Designing a minibinder against an alanyl-tRNA synthetase family protein

The target is an alanyl-transfer RNA synthetases family profile domain-containing protein from the Terrabacteria group.

Target sequence: MTERLYLSDGSIDSFDATVQSVEENRIELDRTAFYVTGGGQPHDTGILKWNGVESPVEDVKTIDGRVWHQLGGDLPTEGTLVTGFIDRDRRHHMMRTHTAMHILCGVMWQRWQKVVTGGNMAALSGRMDFELDEFPEGFAQQIEELCNAEVAADRSVQISFLPLSEAVLDRDLIRTKVNLIPKSVSEIRVVDIVGLDKQADGGTHVASTGEVGRIEITKTESKGRGFKRVRFVLHDR

Starting binder: MSLDERVEAMIEAFRRAQKELGDDGLPGTAFYKASKDLGLTKEDPEVLKLIDEVSQQLGVDPEQFLTAFANATQ

Predicted starting complex, target first:
Amino acid sequence: MTERLYLSDGSIDSFDATVQSVEENRIELDRTAFYVTGGGQPHDTGILKWNGVESPVEDVKTIDGRVWHQLGGDLPTEGTLVTGFIDRDRRHHMMRTHTAMHILCGVMWQRWQKVVTGGNMAALSGRMDFELDEFPEGFAQQIEELCNAEVAADRSVQISFLPLSEAVLDRDLIRTKVNLIPKSVSEIRVVDIVGLDKQADGGTHVASTGEVGRIEITKTESKGRGFKRVRFVLHDR
Amino acid sequence: MSLDERVEAMIEAFRRAQKELGDDGLPGTAFYKASKDLGLTKEDPEVLKLIDEVSQQLGVDPEQFLTAFANATQ
């Protein structure tokens, strides 16, 4: 099983690993800092290096519970020691974007008690769906103002691992999937934007909401009866 | 209705939801809508098995389905 280094330290941008398997244009590593596509966040890109050879990492995904890195060039053989380098700027842009999505979750819940039903992001842009019958008057402007107030508040973003027995009793987490998790699961990764939004999440985040930058709501749209979409982009300021 | 039949019905409802949401429909939203159309609730004793089997057959990360479902039933 591949250890995912980014779960405990999102700042890791280079790492050493051993190739465990090679199939077609894909390799499995014993550990990786490359984000594995999931939770609406795309995989990292970057390169692997070994023995003077360099190959781009073009995709990172789970297939049948195993983590595969798709390479665009030469392939190392099983047992080879490689060094991986992720695209640091792209990763940081994703971290800003993912935290912005959680800010939007918290704002929607606190102001209108509406929850997200889906979300997807790219570097510095994203889209989120909500169950909502009609847009409130001035909705896009209100959300933009509220989200940027949270950025200005510079709230701490804390990552922790809680025993499931504690997570199910946490009043701030009870609205999330923790209520549905089998008791055999021992530990839940929690991302807490202190005072705003707390949820189980596997993605990468910045350390505080101020690091997100300015949030612009670019579009609101209906996605069938009872569902609305918000699209946003991020700026440095 | 057997689990297999429920899985098939959910997949059909999911695909119908995707078509209704459009080309850029998000899997979580599609699953949530399919769940509502079929009356699935968190009290259903098979809900976790349904999420696991449906996500596996559709090739979607089951966390996306679980998260959307849990968020919508609070």
């Amino acid at each position: 099983m591949t250890e995912r280094l980014y779960l405990s330290d999102g700042s890791i941008d280079s790492f050493d690993a051993t190739v465990q398997s090679v199939e077609e244009n894909r390799i499995e590593l014993d550990r990786t800092a490359f984000y594995v596509t999931g939770g609406g966040q795309p995989h990292d890109t970057g390169i692997l290096k070994w023995n003077g050879v360099e190959s781009p990492v073009e995709d990172v995904k789970t297939i049948d519970g195993r983590v595969w890195h798709q390479l665009g060039g030469d392939l190392p053989t099983e047992g080879t020691l490689v060094t991986g380098f992720i695209d640091r700027d792209r990763r940081h842009h994703m971290m800003r974007t993912h935290t912005a999505m959680h800010i939007l979750c918290g704002v929607m819940w606190q102001r209108w008690q509406k929850v997200v039903t889906g979300g997807n992001m790219a570097a510095l842009s994203g889209r989120m769906d909500f169950e909502l019958d009609e847009f409130p008057e001035g909705f896009a402007q209100q959300i933009e103002e509220l989200c940027n107030a949270e950025v200005a508040a510079d709230r701490s973003v804390q990552i922790s691992f809680l025993p499931l027995s504690e997570a199910v009793l946490d009043r701030d987490l009870i609205r999330t999937k923790v209520n549905l998790i089998p008791k055999s699961v021992s530990e839940i990764r929690v991302v807490d934007i202190v005072g705003l939004d707390k949820q189980a999440d596997g993605g990468t985040h910045v350390a505080s909401t101020g690091e997100v930058g300015r949030i612009e709501i670019t579009k609101t749209e209906s996605k069938g009866r009872g569902f609305k979409r918000v699209r946003f982009v991020l700026h440095d300021r | 209705m057997s689990l297999d039949e429920r899985v098939e019905a959910m997949i059909e409802a999911f695909r119908r939801a995707q078509k209704e949401l459009g080309d850029d429909g998000l899997p979580g939203t599609a699953f949530y809508k399919a769940s509502k159309d079929l009356g699935l609730t968190k009290e259903d004793p098979e809900v976790l098995k349904l999420i696991d089997e449906v996500s596996q057959q559709l090739g979607v990360d089951p966390e996306q389905f679980l998260t959307a479902f849990a968020n919508a039933t609070q």

Nothing here is measured at the bench: every structure and every effect on binding is a prediction.

Trial 1. The Asp24Asn/Glu63Val/Thr67Phe variant shows weaker predicted binding than the starting design. In a binder loop, Asp24 forms salt bridges with the target's Arg127, Lys223, Arg229 and Arg231; neutral asparagine merely rests against Arg127. In helix 4, Val63 gives up a salt bridge to target Lys177, and Phe67 trades a hydrogen bond to that lysine for contact with target Val116 and Gln199. The binder also shifts. Lost charge pairing is a likely cause, though no single mutation can be blamed. The starting design remains the current lead.

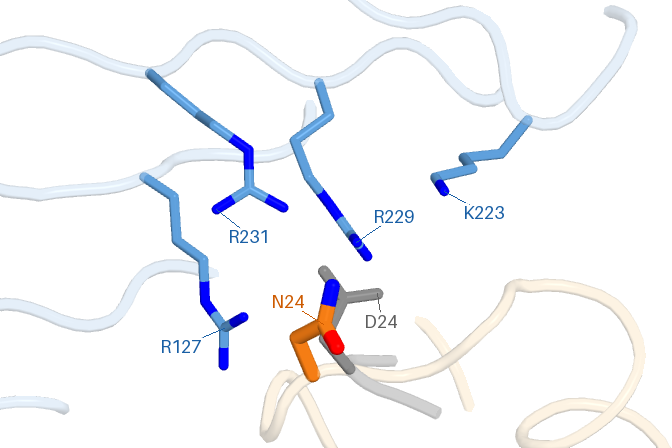
Asp24Asn beside target Arg127, Lys223, Arg229 and Arg231, with the old side chain gray, the new one orange and target residues blue. Only one of the repeated predictions is pictured each time, with dashes for its possible hydrogen bonds; the text counts only contacts that most of the models share.

Trial 2. Following Asp61Ala, the target is expected to be bound less well than by the current lead. This loop aspartate only grazes target Gly38 and Gly39, but with alanine there, binder Glu63 and Leu66 lose contact with target Lys177. Asp61 may help position the adjoining helix 4.

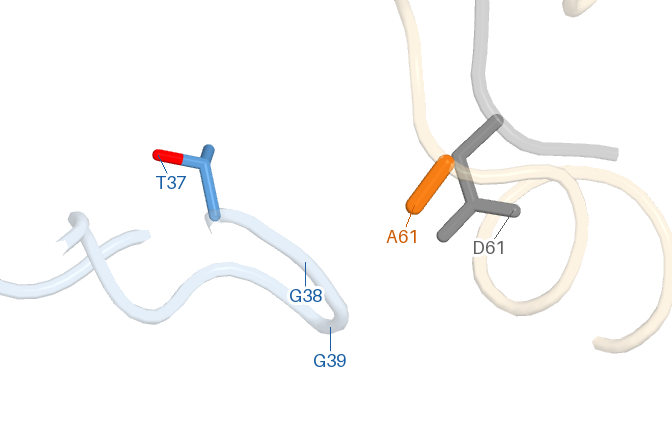
Asp61Ala beside target Thr37, Gly38 and Gly39.

Trial 3. With Leu26Gly, predicted binding weakens. This loop leucine lies across the target's strands, against Gly118, Gly119, Asn120, Arg127 and Arg229. Glycine just brushes Arg127 and, having no side chain, probably leaves that surface uncovered.

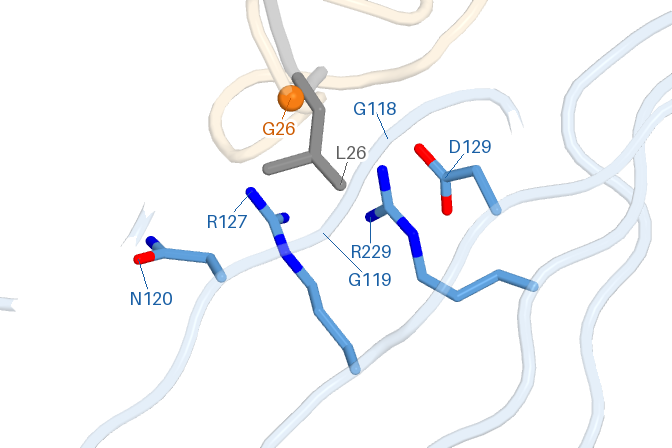
Leu26Gly beside target Gly118, Gly119, Asn120, Arg127 and Arg229.

Trial 4. The Leu26Trp/Thr29His/Lys42Leu variant shows greatly reduced binding in the prediction. In the current lead, Thr29 of helix 2 hydrogen-bonds to target Thr117 and Asp129, while the loop residue Lys42 skims target Leu180. Bulky rings at 26 and 29 may not fit, but the variant cannot be placed reliably, so that remains a guess.

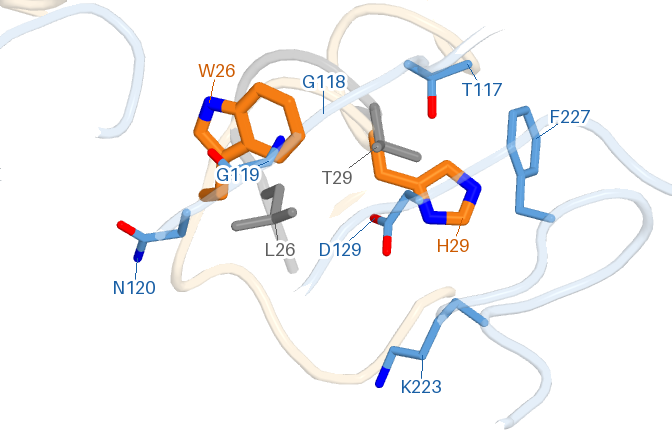
Leu26Trp/Thr29His laid onto the earlier pose, near target Thr117, Gly118, Asp129 and Phe227.

Trial 5. After Gln18Glu, the target is predicted to be bound about as well as before. Neither side chain at this helix 1 position makes lasting contact with the target, and we keep the glutamine.

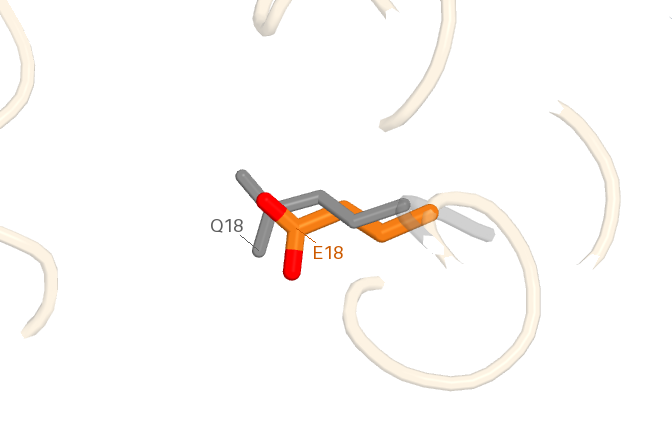
Gln18Glu, with no target residue close enough to draw.

Trial 6. With Asp52Glu, computed binding improves. Neither acid, here in helix 3, engages the target steadily. Elsewhere, binder Asp24 loses its salt bridge to target Arg127, and binder Gln74 its contact with target Arg175, so the contacts do not explain the gain. This variant becomes the current lead.

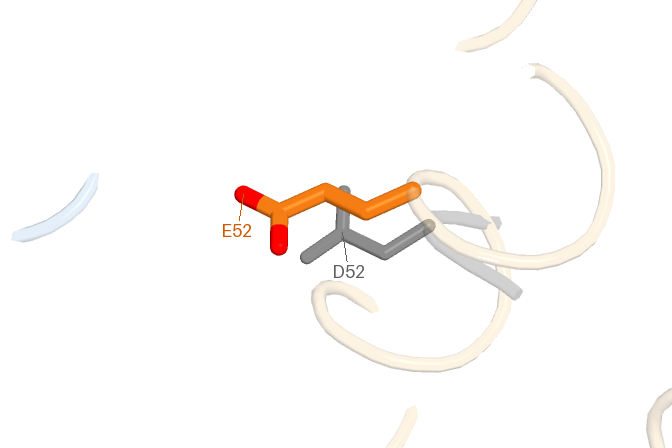
Asp52Glu, with no target residue close enough to draw.

Trial 7. The Asp61His variant shows reduced binding in the model. In the current lead, Asp61 sits against target Gly38 and hydrogen-bonds to the backbone of Gly39; histidine manages only a glancing contact with target Thr37. Together with the alanine result, this suggests that a short, hydrogen-bond-accepting side chain suits the position.

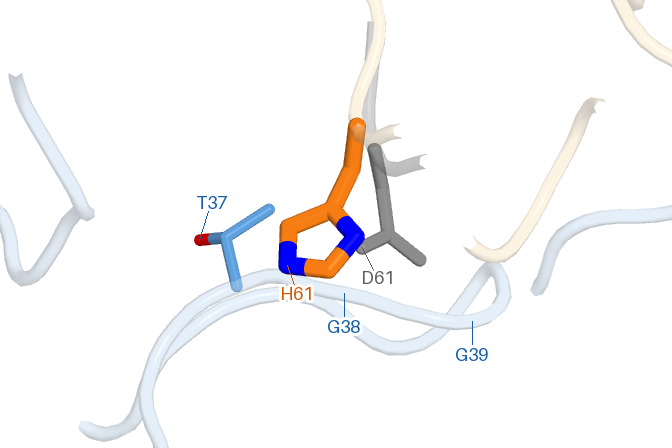
Asp61His beside target Thr37, Gly38 and Gly39.

Trial 8. Following Lys36Phe, the target is expected to be bound far less well. Lys36, in helix 2, forms a salt bridge with target Glu131, which an uncharged ring cannot do. The variant has no trustworthy placement on the target, so this charge pair may be an important anchor.

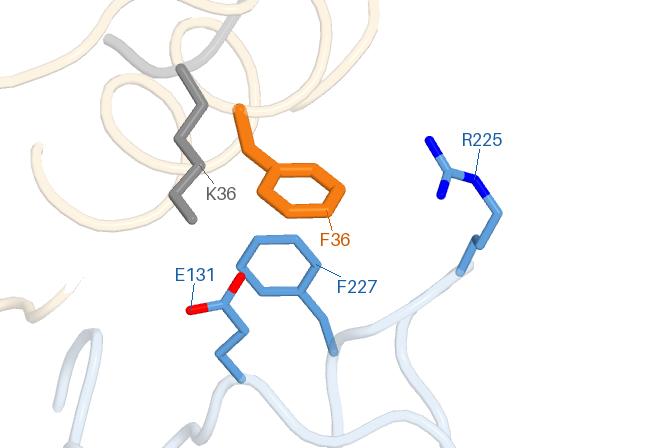
Lys36Phe beside target Glu131, Arg225 and Phe227.

Trial 9. With Glu46Gln/Pro62Tyr/Thr67Asp, modelled binding improves. In helix 4, Asp67 replaces threonine's hydrogen bond to target Lys177 with a salt bridge, joining binder Glu63 on that lysine. Binder Asp24 also regains target Arg127, while positions 46 and 62 make no steady contact before or after. The new charge pair is a plausible cause, but it is never tested alone. All three mutations carry forward.

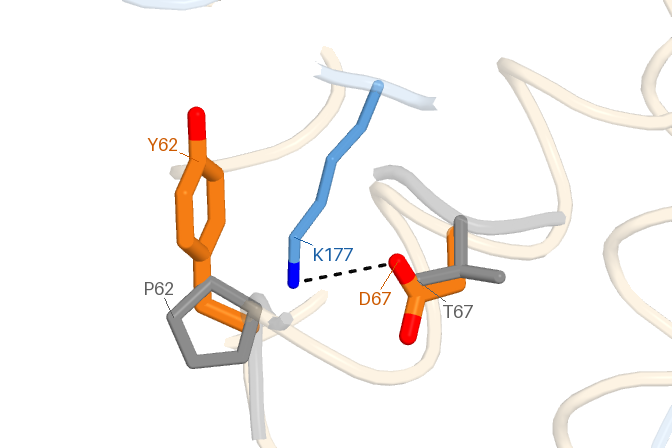
Pro62Tyr/Thr67Asp, shown with target Lys177.

Trial 10. The Glu63Arg variant shows much weaker predicted binding. Reversing the charge removes a salt bridge to target Lys177, and the arginine only brushes target Ala200, Asp201 and Gly202. Binder Asp61 also loses its packing against target Gly38. The lysine appears to favor an acidic partner here.

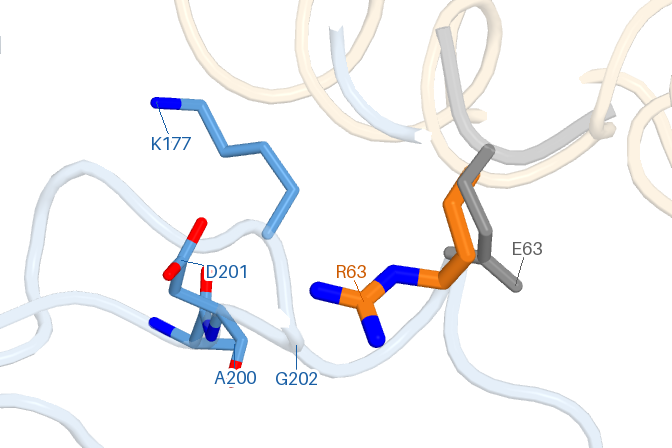
Glu63Arg beside target Lys177, Ala200, Asp201 and Gly202.

Trial 11. After Ser2Thr, the target is expected to be bound about as well as by the current lead. Near the binder's N-terminus, neither residue holds a target contact, and serine stays.

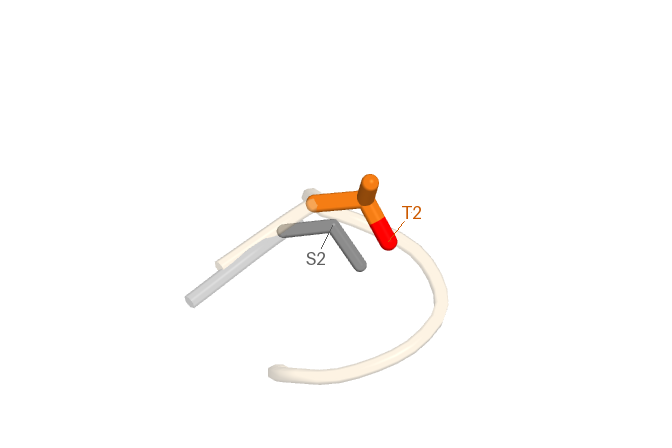
Ser2Thr, with no target residue close enough to draw.

Trial 12. With Tyr32His/Lys33Leu/Leu48Phe, computed binding weakens sharply. In helix 2, His32 still leans on target Thr117 and Phe227 but loses tyrosine's packing and hydrogen bond with Glu131. Leu33 keeps target Phe227 and adds Arg225, and Phe48, in helix 3, stays on target Leu180. New salt bridges from binder Glu20 and Asp37 to Arg225 do not compensate. Losing the tyrosine's hold on Glu131 may matter, but we cannot separate the three mutations.

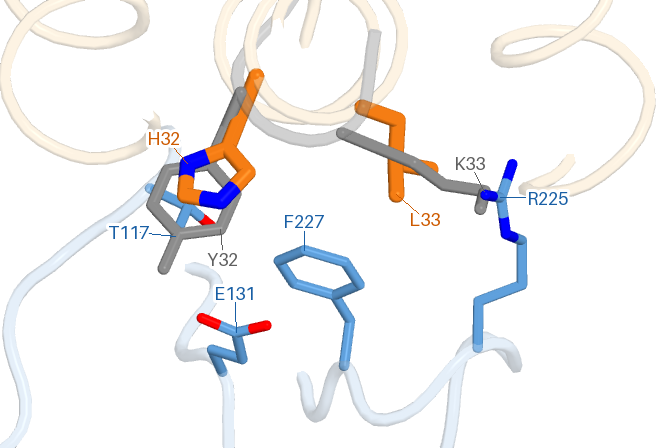
Tyr32His/Lys33Leu beside target Thr117, Glu131, Arg225 and Phe227.

Trial 13. The Gly25Ser variant shows improved predicted binding and becomes the current lead. Like glycine, serine only grazes target Arg229. On either side of it, Leu26 regains contact with target Gly118, while Asp24 loses its bridge to target Arg127 and comes near the like-charged Glu221. These mixed changes do not clearly explain the gain; perhaps serine stiffens the loop.

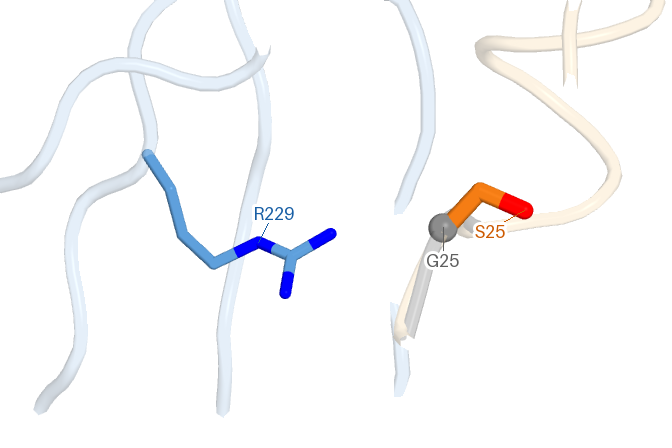
Gly25Ser beside target Arg229.

Trial 14. Following Leu26Gly/Glu63Ala/Ala68Met, the target is predicted to be bound far less well, and no reliable arrangement of the complex emerges. Leu26's bulk and Glu63's charge are both gone, and replacing either residue was unfavorable earlier. Ala68, in helix 4, had only slight contact with target Thr117, and methionine's share in the result is unknown.

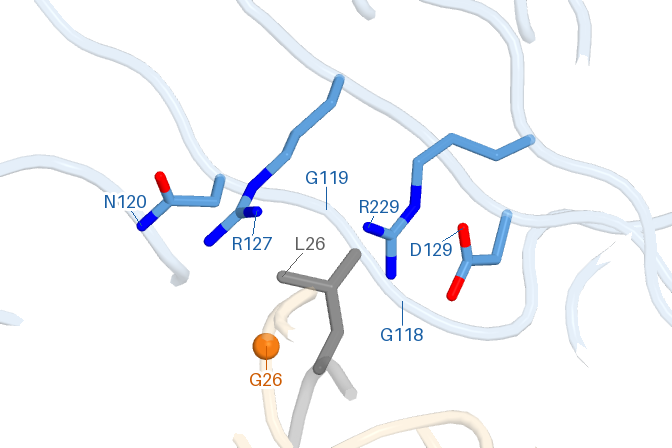
Leu26Gly laid onto the earlier pose, near target Gly118, Gly119, Asn120, Arg127 and Arg229.

Trial 15. With Ser2Thr, now made in the newer lead, modelled binding holds about steady. Position 2 again has no lasting target contact, and although binder Leu26 loses target Asn120, there is no evident cost. The mutation is not kept.

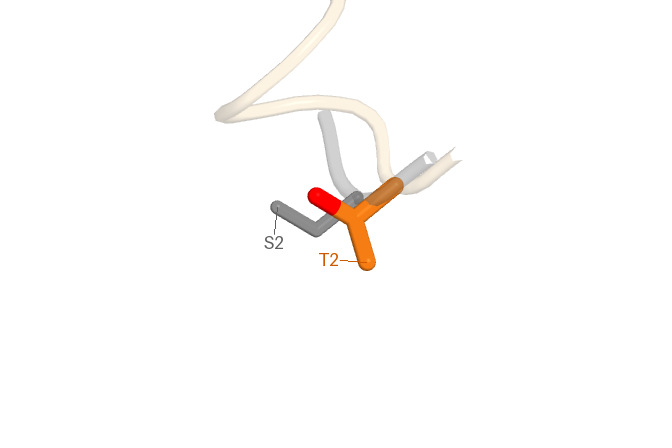
Ser2Thr, with no target residue close enough to draw.

Trial 16. The Val47Ile variant shows essentially unchanged predicted binding. Neither hydrophobic side chain at this helix 3 position engages the target steadily, and the current lead stands.

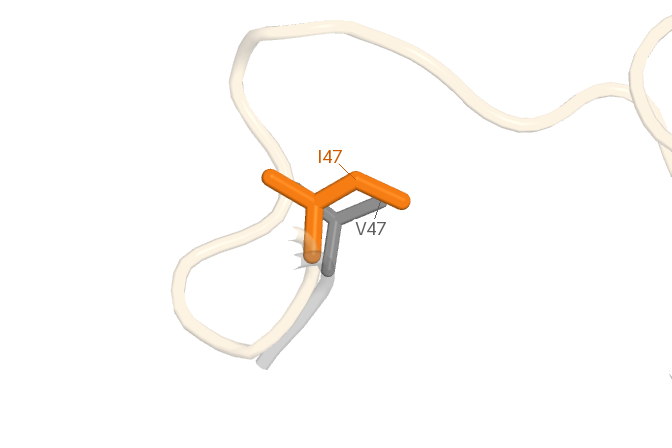
Val47Ile, with no target residue close enough to draw.

The best design is therefore the one from trial 13, carrying Gly25Ser/Glu46Gln/Asp52Glu/Pro62Tyr/Thr67Asp. It is predicted to bind far better than the start, with a confidently modelled interface.

Final binder: MSLDERVEAMIEAFRRAQKELGDDSLPGTAFYKASKDLGLTKEDPQVLKLIEEVSQQLGVDYEQFLDAFANATQ

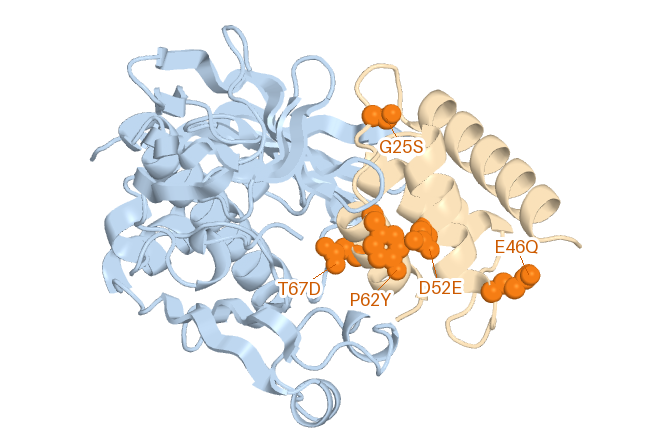
The final complex, with the target pale blue, the binder pale orange and side chains that differ from the start as orange spheres.

So what does this target want? Along its strands, the predictions favor an acid at binder position 24 facing target Lys223, Arg229 and Arg231, and a leucine at 26 covering target Gly118 to Asn120. In helix 2, they favor Thr29 hydrogen-bonding to target Thr117 and Asp129, with Tyr32 and Lys36 both engaging target Glu131. Around the target's Lys177 they favor acids at 63 and 67, while binder Leu48, Leu66 and Phe69 give target Leu180 a hydrophobic seat. An aspartate at 61 suits the target's glycine-rich loop.

Single mutations support the choices at 26, 36, 61 and 63; the others rest on modelled contacts or combined mutations. The predictions also favor Ser25 and Glu52 in the binder, although neither makes a firm target contact. They disfavor stripping the side chain from 26, swapping the lysine at 36 for a hydrophobic ring, putting alanine or histidine at 61, and placing a positive charge at 63.